# Side-chain swaps in a minibinder for a GntR-family regulator

Our target is a GntR-family transcriptional regulator from Burkholderiales, possibly just one domain of it: MNTETRTFSSNPQFPATAEEEAYAYVVYRIRMGTYKAGDRLIPEEIAAQINTSRMPVREAFRRLASEGLVVIRPNRGAVVRGLDVDEMEVVFGMRGVLEGLAARMALPRITPQHVDELTRLIDVMERAEPDGQQWVTAHRSFHEYLCQLCERQRLITQIAGLHTVVEPHMRMWLELAYKPKTSRDDHMGLIDAIRGGDAAALEAVVREHIEATVPALRDWMTGET

We start from this minibinder of 63 residues: MRSAKPNVDMSELTEKEKDRFEFKAFLAYDKYAHKPEVSDEEFNEIVKEMYKEFLKKVKKRRQ

Folding the sequences together gives this model.
Amino acid sequence: MNTETRTFSSNPQFPATAEEEAYAYVVYRIRMGTYKAGDRLIPEEIAAQINTSRMPVREAFRRLASEGLVVIRPNRGAVVRGLDVDEMEVVFGMRGVLEGLAARMALPRITPQHVDELTRLIDVMERAEPDGQQWVTAHRSFHEYLCQLCERQRLITQIAGLHTVVEPHMRMWLELAYKPKTSRDDHMGLIDAIRGGDAAALEAVVREHIEATVPALRDWMTGET
Amino acid sequence: MRSAKPNVDMSELTEKEKDRFEFKAFLAYDKYAHKPEVSDEEFNEIVKEMYKEFLKKVKKRRQ
Repeated sequence: MNTETRTFSSNPQFPATAEEEAYAYVVYRIRMGTYKAGDRLIPEEIAAQINTSRMPVREAFRRLASEGLVVIRPNRGAVVRGLDVDEMEVVFGMRGVLEGLAARMALPRITPQHVDELTRLIDVMERAEPDGQQWVTAHRSFHEYLCQLCERQRLITQIAGLHTVVEPHMRMWLELAYKPKTSRDDHMGLIDAIRGGDAAALEAVVREHIEATVPALRDWMTGET
Repeated sequence: MRSAKPNVDMSELTEKEKDRFEFKAFLAYDKYAHKPEVSDEEFNEIVKEMYKEFLKKVKKRRQ
């Protein structure tokens, strides 16, 4: 399949360096919502948890900060960066633009086998709907797969960071307020746009799909629902 | 279906050990989530084998 887009720095059991392991661990905890906005990340505690020294953890914090996931505080380690509702809307806007572009660029590379895999990932989302946490994971897998087909690593990396930033909020939203009803018809609409073969049309459909979440998310975050 | 949450009985692990294994399972999920050549059953077996090896190491450290 798409082996050229994998990083050489990651072995799923053994990341290549202690810094890479610390980075992956913090990203994992943020994505799963166990590290919440405002949480203080203590290098010594993380180092103990993943069985490394504190210096690779501090190096990972610098990378995380450059990606907008934490804020480094002198003598306080790092703090998980939070988003208010206005910033969340901006992040979804950025996702819409960037993921639309990625889909547009991916279209000439999409094969029937890629469409089959996208459809399988939609099926995974549908089966995950009773469990919102599994759904968020499956939903991200679908969009990341589509994005990766553009084969533009800088774009792929930027989009992944935006997903990581919003993922804890989506997990909380789905657990507390929203039951996914969605999502097969919505995501099959993206498949239909791919089959239509018009790159600009696909870009617009992907952007609209992502932006369609914003009204409900804003209502949830402001307490209006 | 494949899941980021491992489908194994972790009752023998402490909470710290569960967190470490769940992290490893998440990395495996991230690697295999997009690979149609690996079936859901094969993925689940990979996770089960990872758990067996993890548990063996944990029990050795407890001695």

The site is mostly helical. On one side, the binder's first helix lies against the target, with Phe23, Phe26 and Leu27 meeting a surface that includes target Pro15, Tyr25, Tyr28 and Met32. Binder Asp19 hydrogen-bonds to target Tyr25 and Gln49 and forms a salt bridge with target Arg29. On the other side, the end of that helix, the following loop and the binder's N-terminus face target residues between Glu117 and Tyr145.

Every structure and outcome here is computed, and none is measured. We compare each mutant with the reference, meaning the best design so far, and carry a swap forward only if it improves on that design.

1. Once we swap arginine 61 to lysine, the binder is predicted to be neither tighter nor weaker. Arg61 sits in the second helix and only grazes target Asn51, and lysine does the same. We have exchanged one long, positive side chain for another at the fringe of the interface, which probably explains the indifference. The starting design remains the reference.

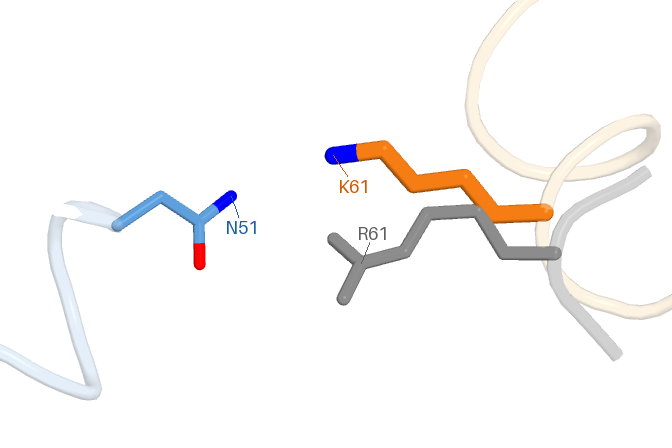
Arginine 61 to lysine beside target Asn51, with the old side chain in gray, the new one in orange and the target residue in blue. Throughout, dashed lines are the polar contacts of just the one model drawn; some don't hold up in repeat predictions, and the text doesn't count them.

2. Introduced into the binder, arginine 2 to aspartate gives a lower predicted affinity. Arg2, in the N-terminal loop, lies near another positive charge, target Arg120, so you might expect an acid to turn repulsion into attraction. Instead, the mutant cannot be placed reliably on the target, and we have no new contacts to explain why. We keep the arginine.

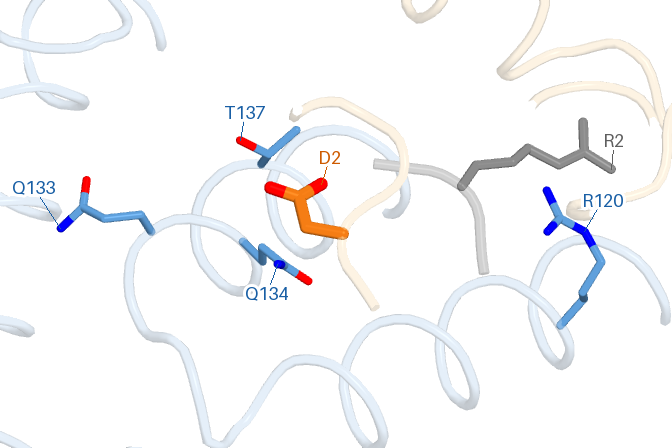
Arginine 2 to aspartate, with the mutant laid onto the earlier design's pose, near target Arg120, Gln133, Gln134 and Thr137.

3. With phenylalanine 23 changed to valine, the binder is expected to hold the target far less firmly. The ring of Phe23 projects from the first helix and nestles among target Glu21, Ala24, Tyr25 and Tyr28. With valine, no dependable binding arrangement emerges. A short, branched side chain probably cannot fill the space beside those tyrosines, and Phe23 stays.

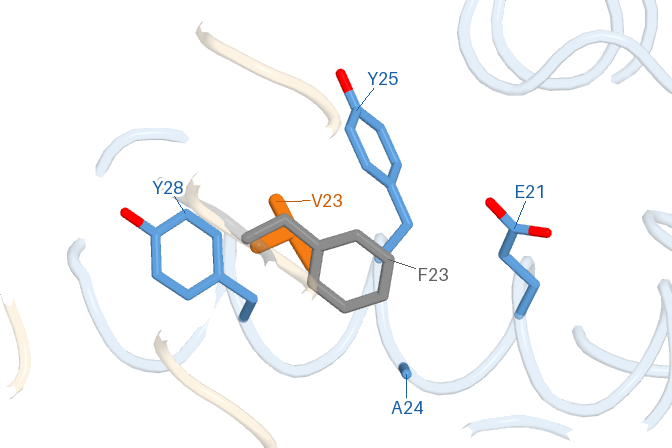
Phenylalanine 23 to valine, with target Glu21, Ala24, Tyr25 and Tyr28.

4. With methionine 1 to isoleucine applied, modelled binding is roughly maintained. Either hydrophobic side chain rests against target Arg127 from the tip of the N-terminal loop. Elsewhere, binder His34 meets target Gln148, binder Glu42 forms a salt bridge with target Arg6, and binder Met50 touches target Phe8, while binder Arg20 leaves target Gln49. New contacts need not add up to a better design, and we do not take this swap forward.

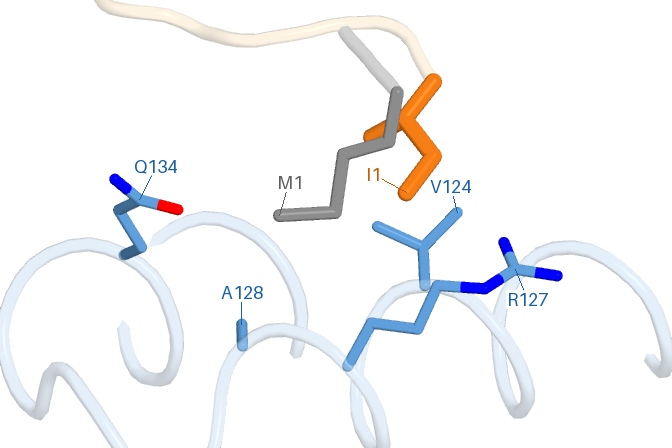
Methionine 1 to isoleucine, with target Val124, Arg127, Ala128 and Gln134.

5. Following the swap of arginine 2 to lysine, computed binding is essentially unaltered. Lysine keeps the positive charge but only brushes target Arg120. Binder Arg20 loses its contact with target Gln49, and binder Ala33 its backbone hydrogen bond to target Arg120, at no evident cost. Position 2 may tolerate a long, positive side chain better than a short acid. The reference is unchanged.

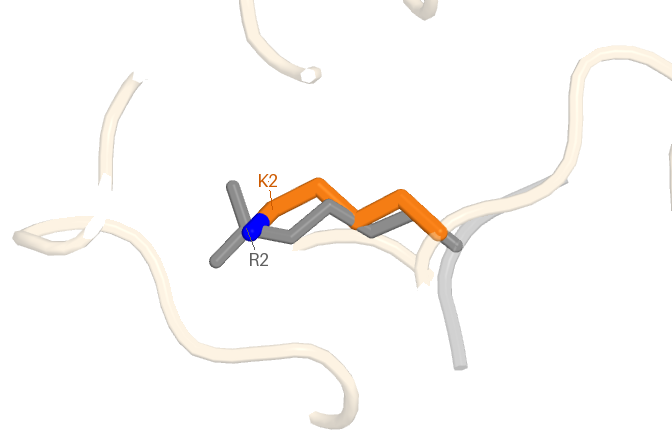
Arginine 2 to lysine, with the old binder laid onto the new pose and no target residue close enough to draw.

6. Introduced into this binder, phenylalanine 23 to aspartate is a large setback for predicted binding. Where the ring lay against target Ala24, Tyr25 and Tyr28, we now offer a small, charged group, and the binder finds no convincing position. Burying a carboxylate costs it its surrounding water, and target Glu21 could repel it. But valine fares badly without any charge, so losing the ring is the likelier common cause. We discard the swap.

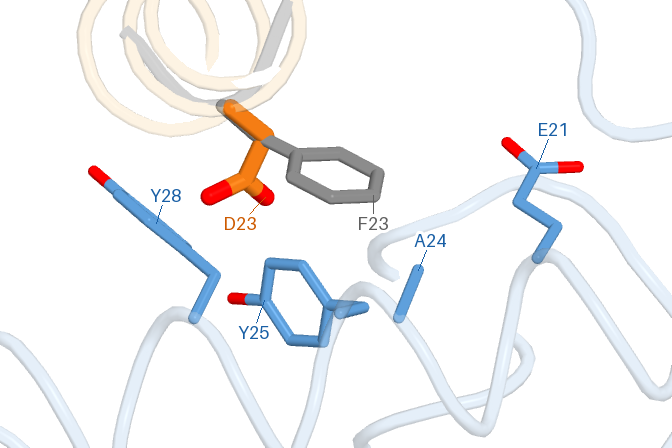
Phenylalanine 23 to aspartate, with the mutant laid onto the earlier design's pose, among target Glu21, Ala24, Tyr25 and Tyr28.

7. Once phenylalanine 26 goes to tyrosine, the modelled binder is about as tight as before. Phe26, in the first helix, lies against target Tyr28, Arg31 and Met32. Tyrosine keeps Tyr28 and Arg31, adds a hydrogen bond to that arginine, and gives up Met32, which binder Ala4 now touches. Target Arg120 gains a salt bridge with binder Asp40 and loses its backbone hydrogen bond with binder Ala33. These gains and losses seem to balance, so we stay with phenylalanine.

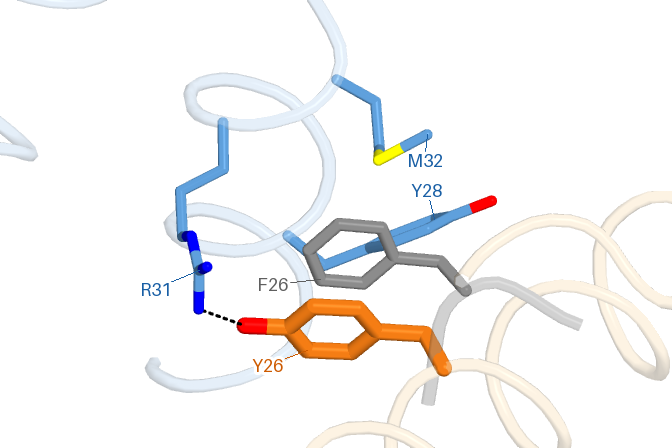
Phenylalanine 26 to tyrosine, with target Tyr28, Arg31 and Met32.

8. Swapping alanine 33 to isoleucine gives an improved predicted affinity. At the end of the first helix, Ala33 offers only a backbone hydrogen bond with target Arg120. That bond is not seen in this mutant, but isoleucine reaches target Leu121 and Ser141. The likely gain comes from a side chain large enough to engage a surface that alanine's methyl group cannot reach. This mutant becomes the reference.

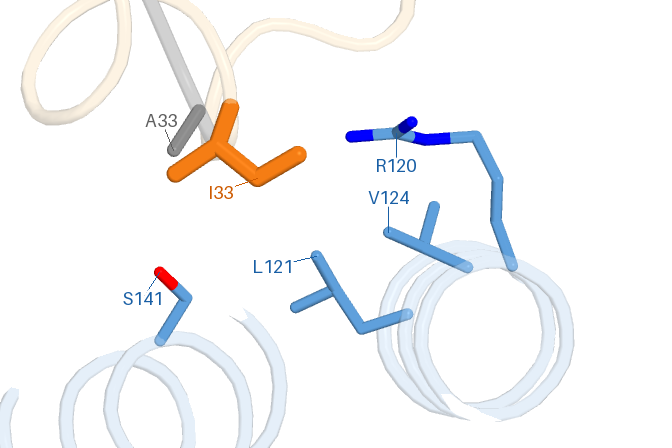
Alanine 33 to isoleucine, with target Arg120, Leu121, Val124 and Ser141.

9. With phenylalanine 23 changed to methionine, the binder is predicted to grip the target much less firmly. The ring's fit against target Glu21, Ala24, Tyr25 and Tyr28 gives way to a complex too uncertain to interpret. Methionine is sizeable and hydrophobic, but it is also flexible and has no flat face, which suggests that greasiness alone is insufficient here. The reference stands.

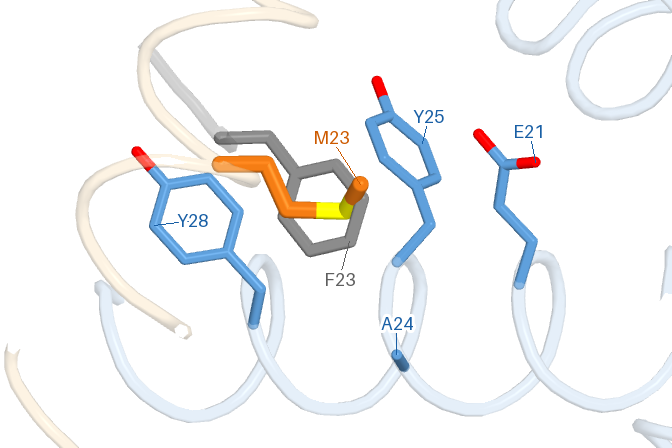
Phenylalanine 23 to methionine, with target Glu21, Ala24, Tyr25 and Tyr28.

10. With arginine 20 to tyrosine applied, we expect enhanced binding. Arg20, in the first helix, leans on target Gln49, whereas tyrosine lies against target Ile50 and hydrogen-bonds to target Glu21. A ring tipped with a hydroxyl plausibly suits this pairing of a hydrophobic and an acidic neighbour. Binder Lys24 also gains a salt bridge with target Glu21, and binder Leu27 reaches target Phe14, although binder Lys16 loses its packing against target Gln49. The new reference carries both Tyr20 and Ile33.

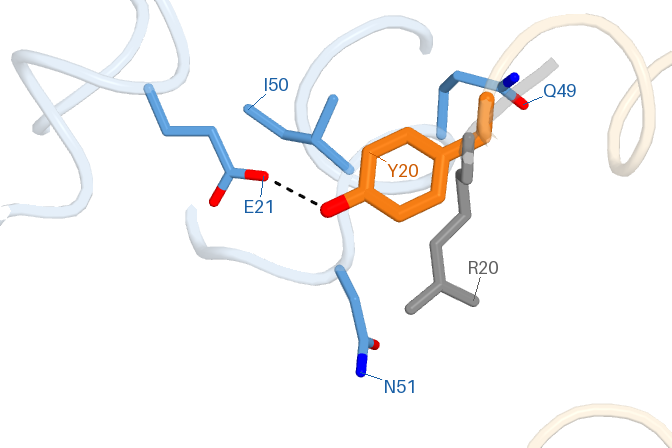
Arginine 20 to tyrosine, with target Glu21, Gln49, Ile50 and Asn51.

11. Following the swap of phenylalanine 23 to leucine, computed binding is sharply reduced. Leucine is a common stand-in for phenylalanine, yet this mutant has no well-defined placement on the target. As with methionine, hydrophobic bulk does not replace the ring, so the surface around target Tyr25 and Tyr28 appears to need its size or aromatic shape. We retain Phe23.

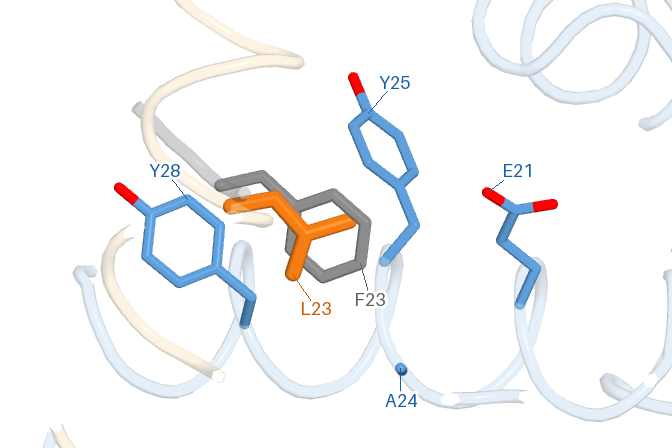
Phenylalanine 23 to leucine, with target Glu21, Ala24, Tyr25 and Tyr28.

12. In this binder, lysine 16 to histidine is a neutral change for predicted binding. Lys16, early in the first helix, makes a backbone hydrogen bond with target Gln49. Histidine preserves it and adds further hydrogen bonding to the same residue. Binder Lys31 picks up target Gln13, while binder Leu27 lets go of target Phe14. A new hydrogen bond often just replaces one to water, which may be why we see no gain. Lys16 stays.

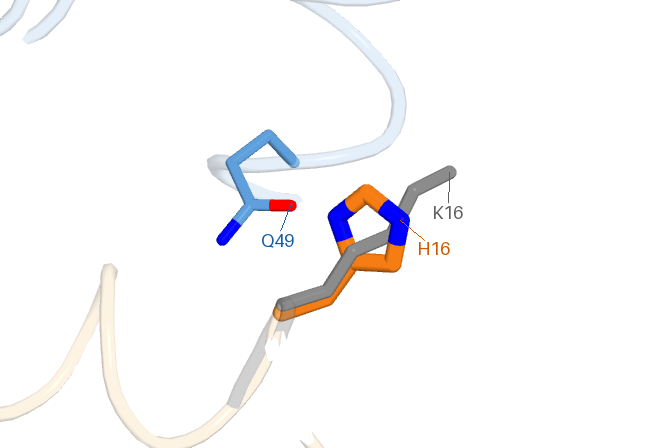
Lysine 16 to histidine, with target Gln49.

13. Once we change isoleucine 33 to asparagine, the binder is predicted to become neither stronger nor weaker. In the current reference, Ile33 touches target Leu121, Val124 and Ser141, and the backbone hydrogen bond with target Arg120 is present again. Asparagine trades all this for a hydrogen bond to Ser141. That target serine also gains a hydrogen bond from binder Tyr29 and loses contact with binder His34. Polar bonding can apparently substitute for hydrophobic packing on this mixed surface, but with no advantage we keep isoleucine.

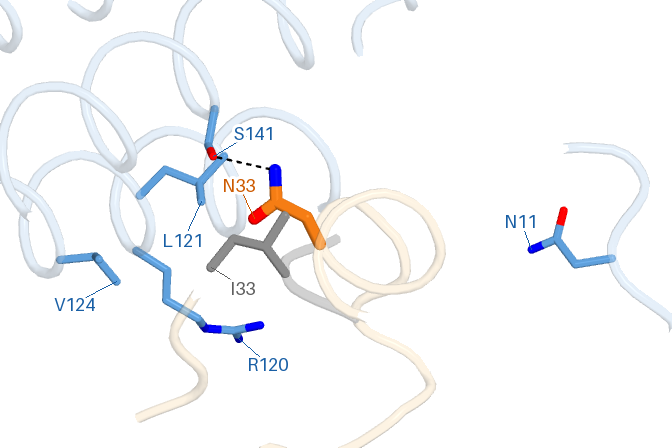
Isoleucine 33 to asparagine, with target Asn11, Arg120, Leu121, Val124 and Ser141.

14. With phenylalanine 23 to valine, this time alongside Tyr20 and Ile33, the modelled binder holds the target far less firmly. Once more, removing the ring from target Glu21, Ala24, Tyr25 and Tyr28 leaves no trustworthy complex. The contacts gained elsewhere evidently cannot compensate, and we set the swap aside.

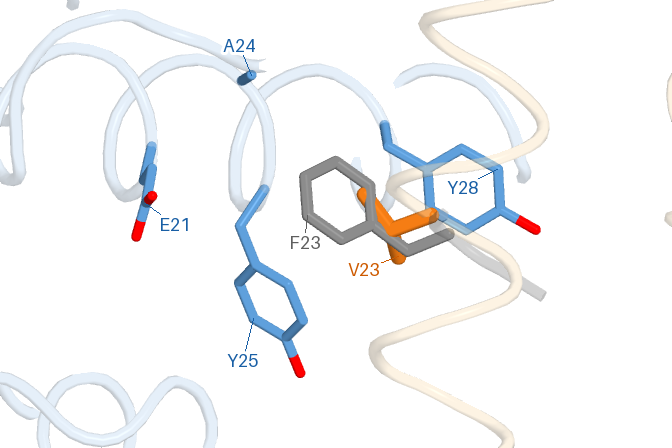
Phenylalanine 23 to valine, shown with target Glu21, Ala24, Tyr25 and Tyr28.

15. With phenylalanine 54 to tyrosine applied, predicted binding is enhanced. This position is in the second helix, and neither ring makes a lasting contact with the target. The only contact change is that binder Leu27 loses target Phe14, so the contacts do not explain the result. The added hydroxyl might influence the binder's own fold, but that is conjecture. We carry Tyr54 forward.

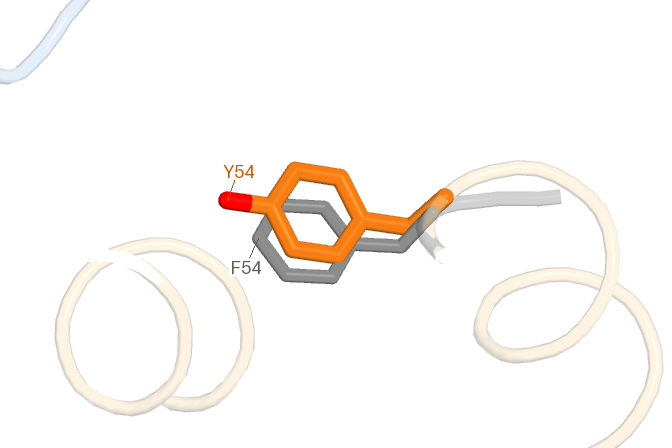
Phenylalanine 54 to tyrosine, with no target residue close enough to draw.

Our best design therefore combines alanine 33 to isoleucine, arginine 20 to tyrosine and phenylalanine 54 to tyrosine. It is predicted to bind far better than the start, and its interface is modelled with confidence.

Here is its sequence: MRSAKPNVDMSELTEKEKDYFEFKAFLAYDKYIHKPEVSDEEFNEIVKEMYKEYLKKVKKRRQ

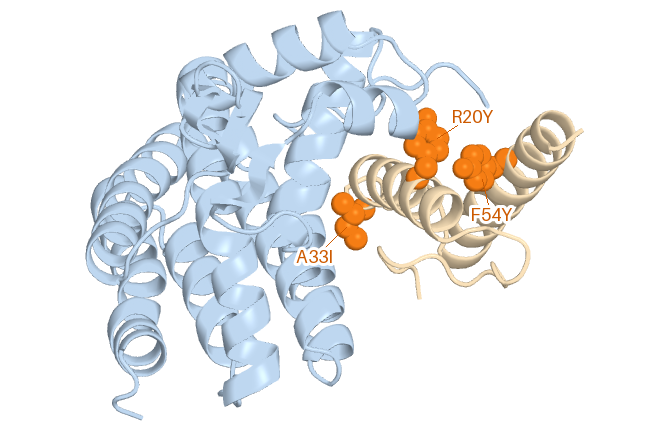
The whole final complex, with the target in pale blue, the binder in pale orange and the changed side chains, Tyr20, Ile33 and Tyr54, as orange spheres.

So what does this target want? Above all, the predictions favor phenylalanine at binder position 23, against target Glu21, Ala24, Tyr25 and Tyr28. Along the same helix, they accept either phenylalanine or tyrosine at 26, and prefer tyrosine at 20, where it spans target Glu21 and Ile50. At 33 they favor a side chain that reaches target Ser141, with isoleucine's packing and asparagine's hydrogen bonding doing about equally well. They also prefer tyrosine at 54, for no visible reason at the interface. Binder Asp19 keeps its polar links to target Tyr25, Arg29 and Gln49, though no mutant tests their worth.

The swaps tried at binder positions 1, 16 and 61 make little predicted difference. What the predictions tell us to avoid is aspartate at position 2, however inviting the nearby positive charge, and most of all an aliphatic or acidic side chain in place of the ring at position 23.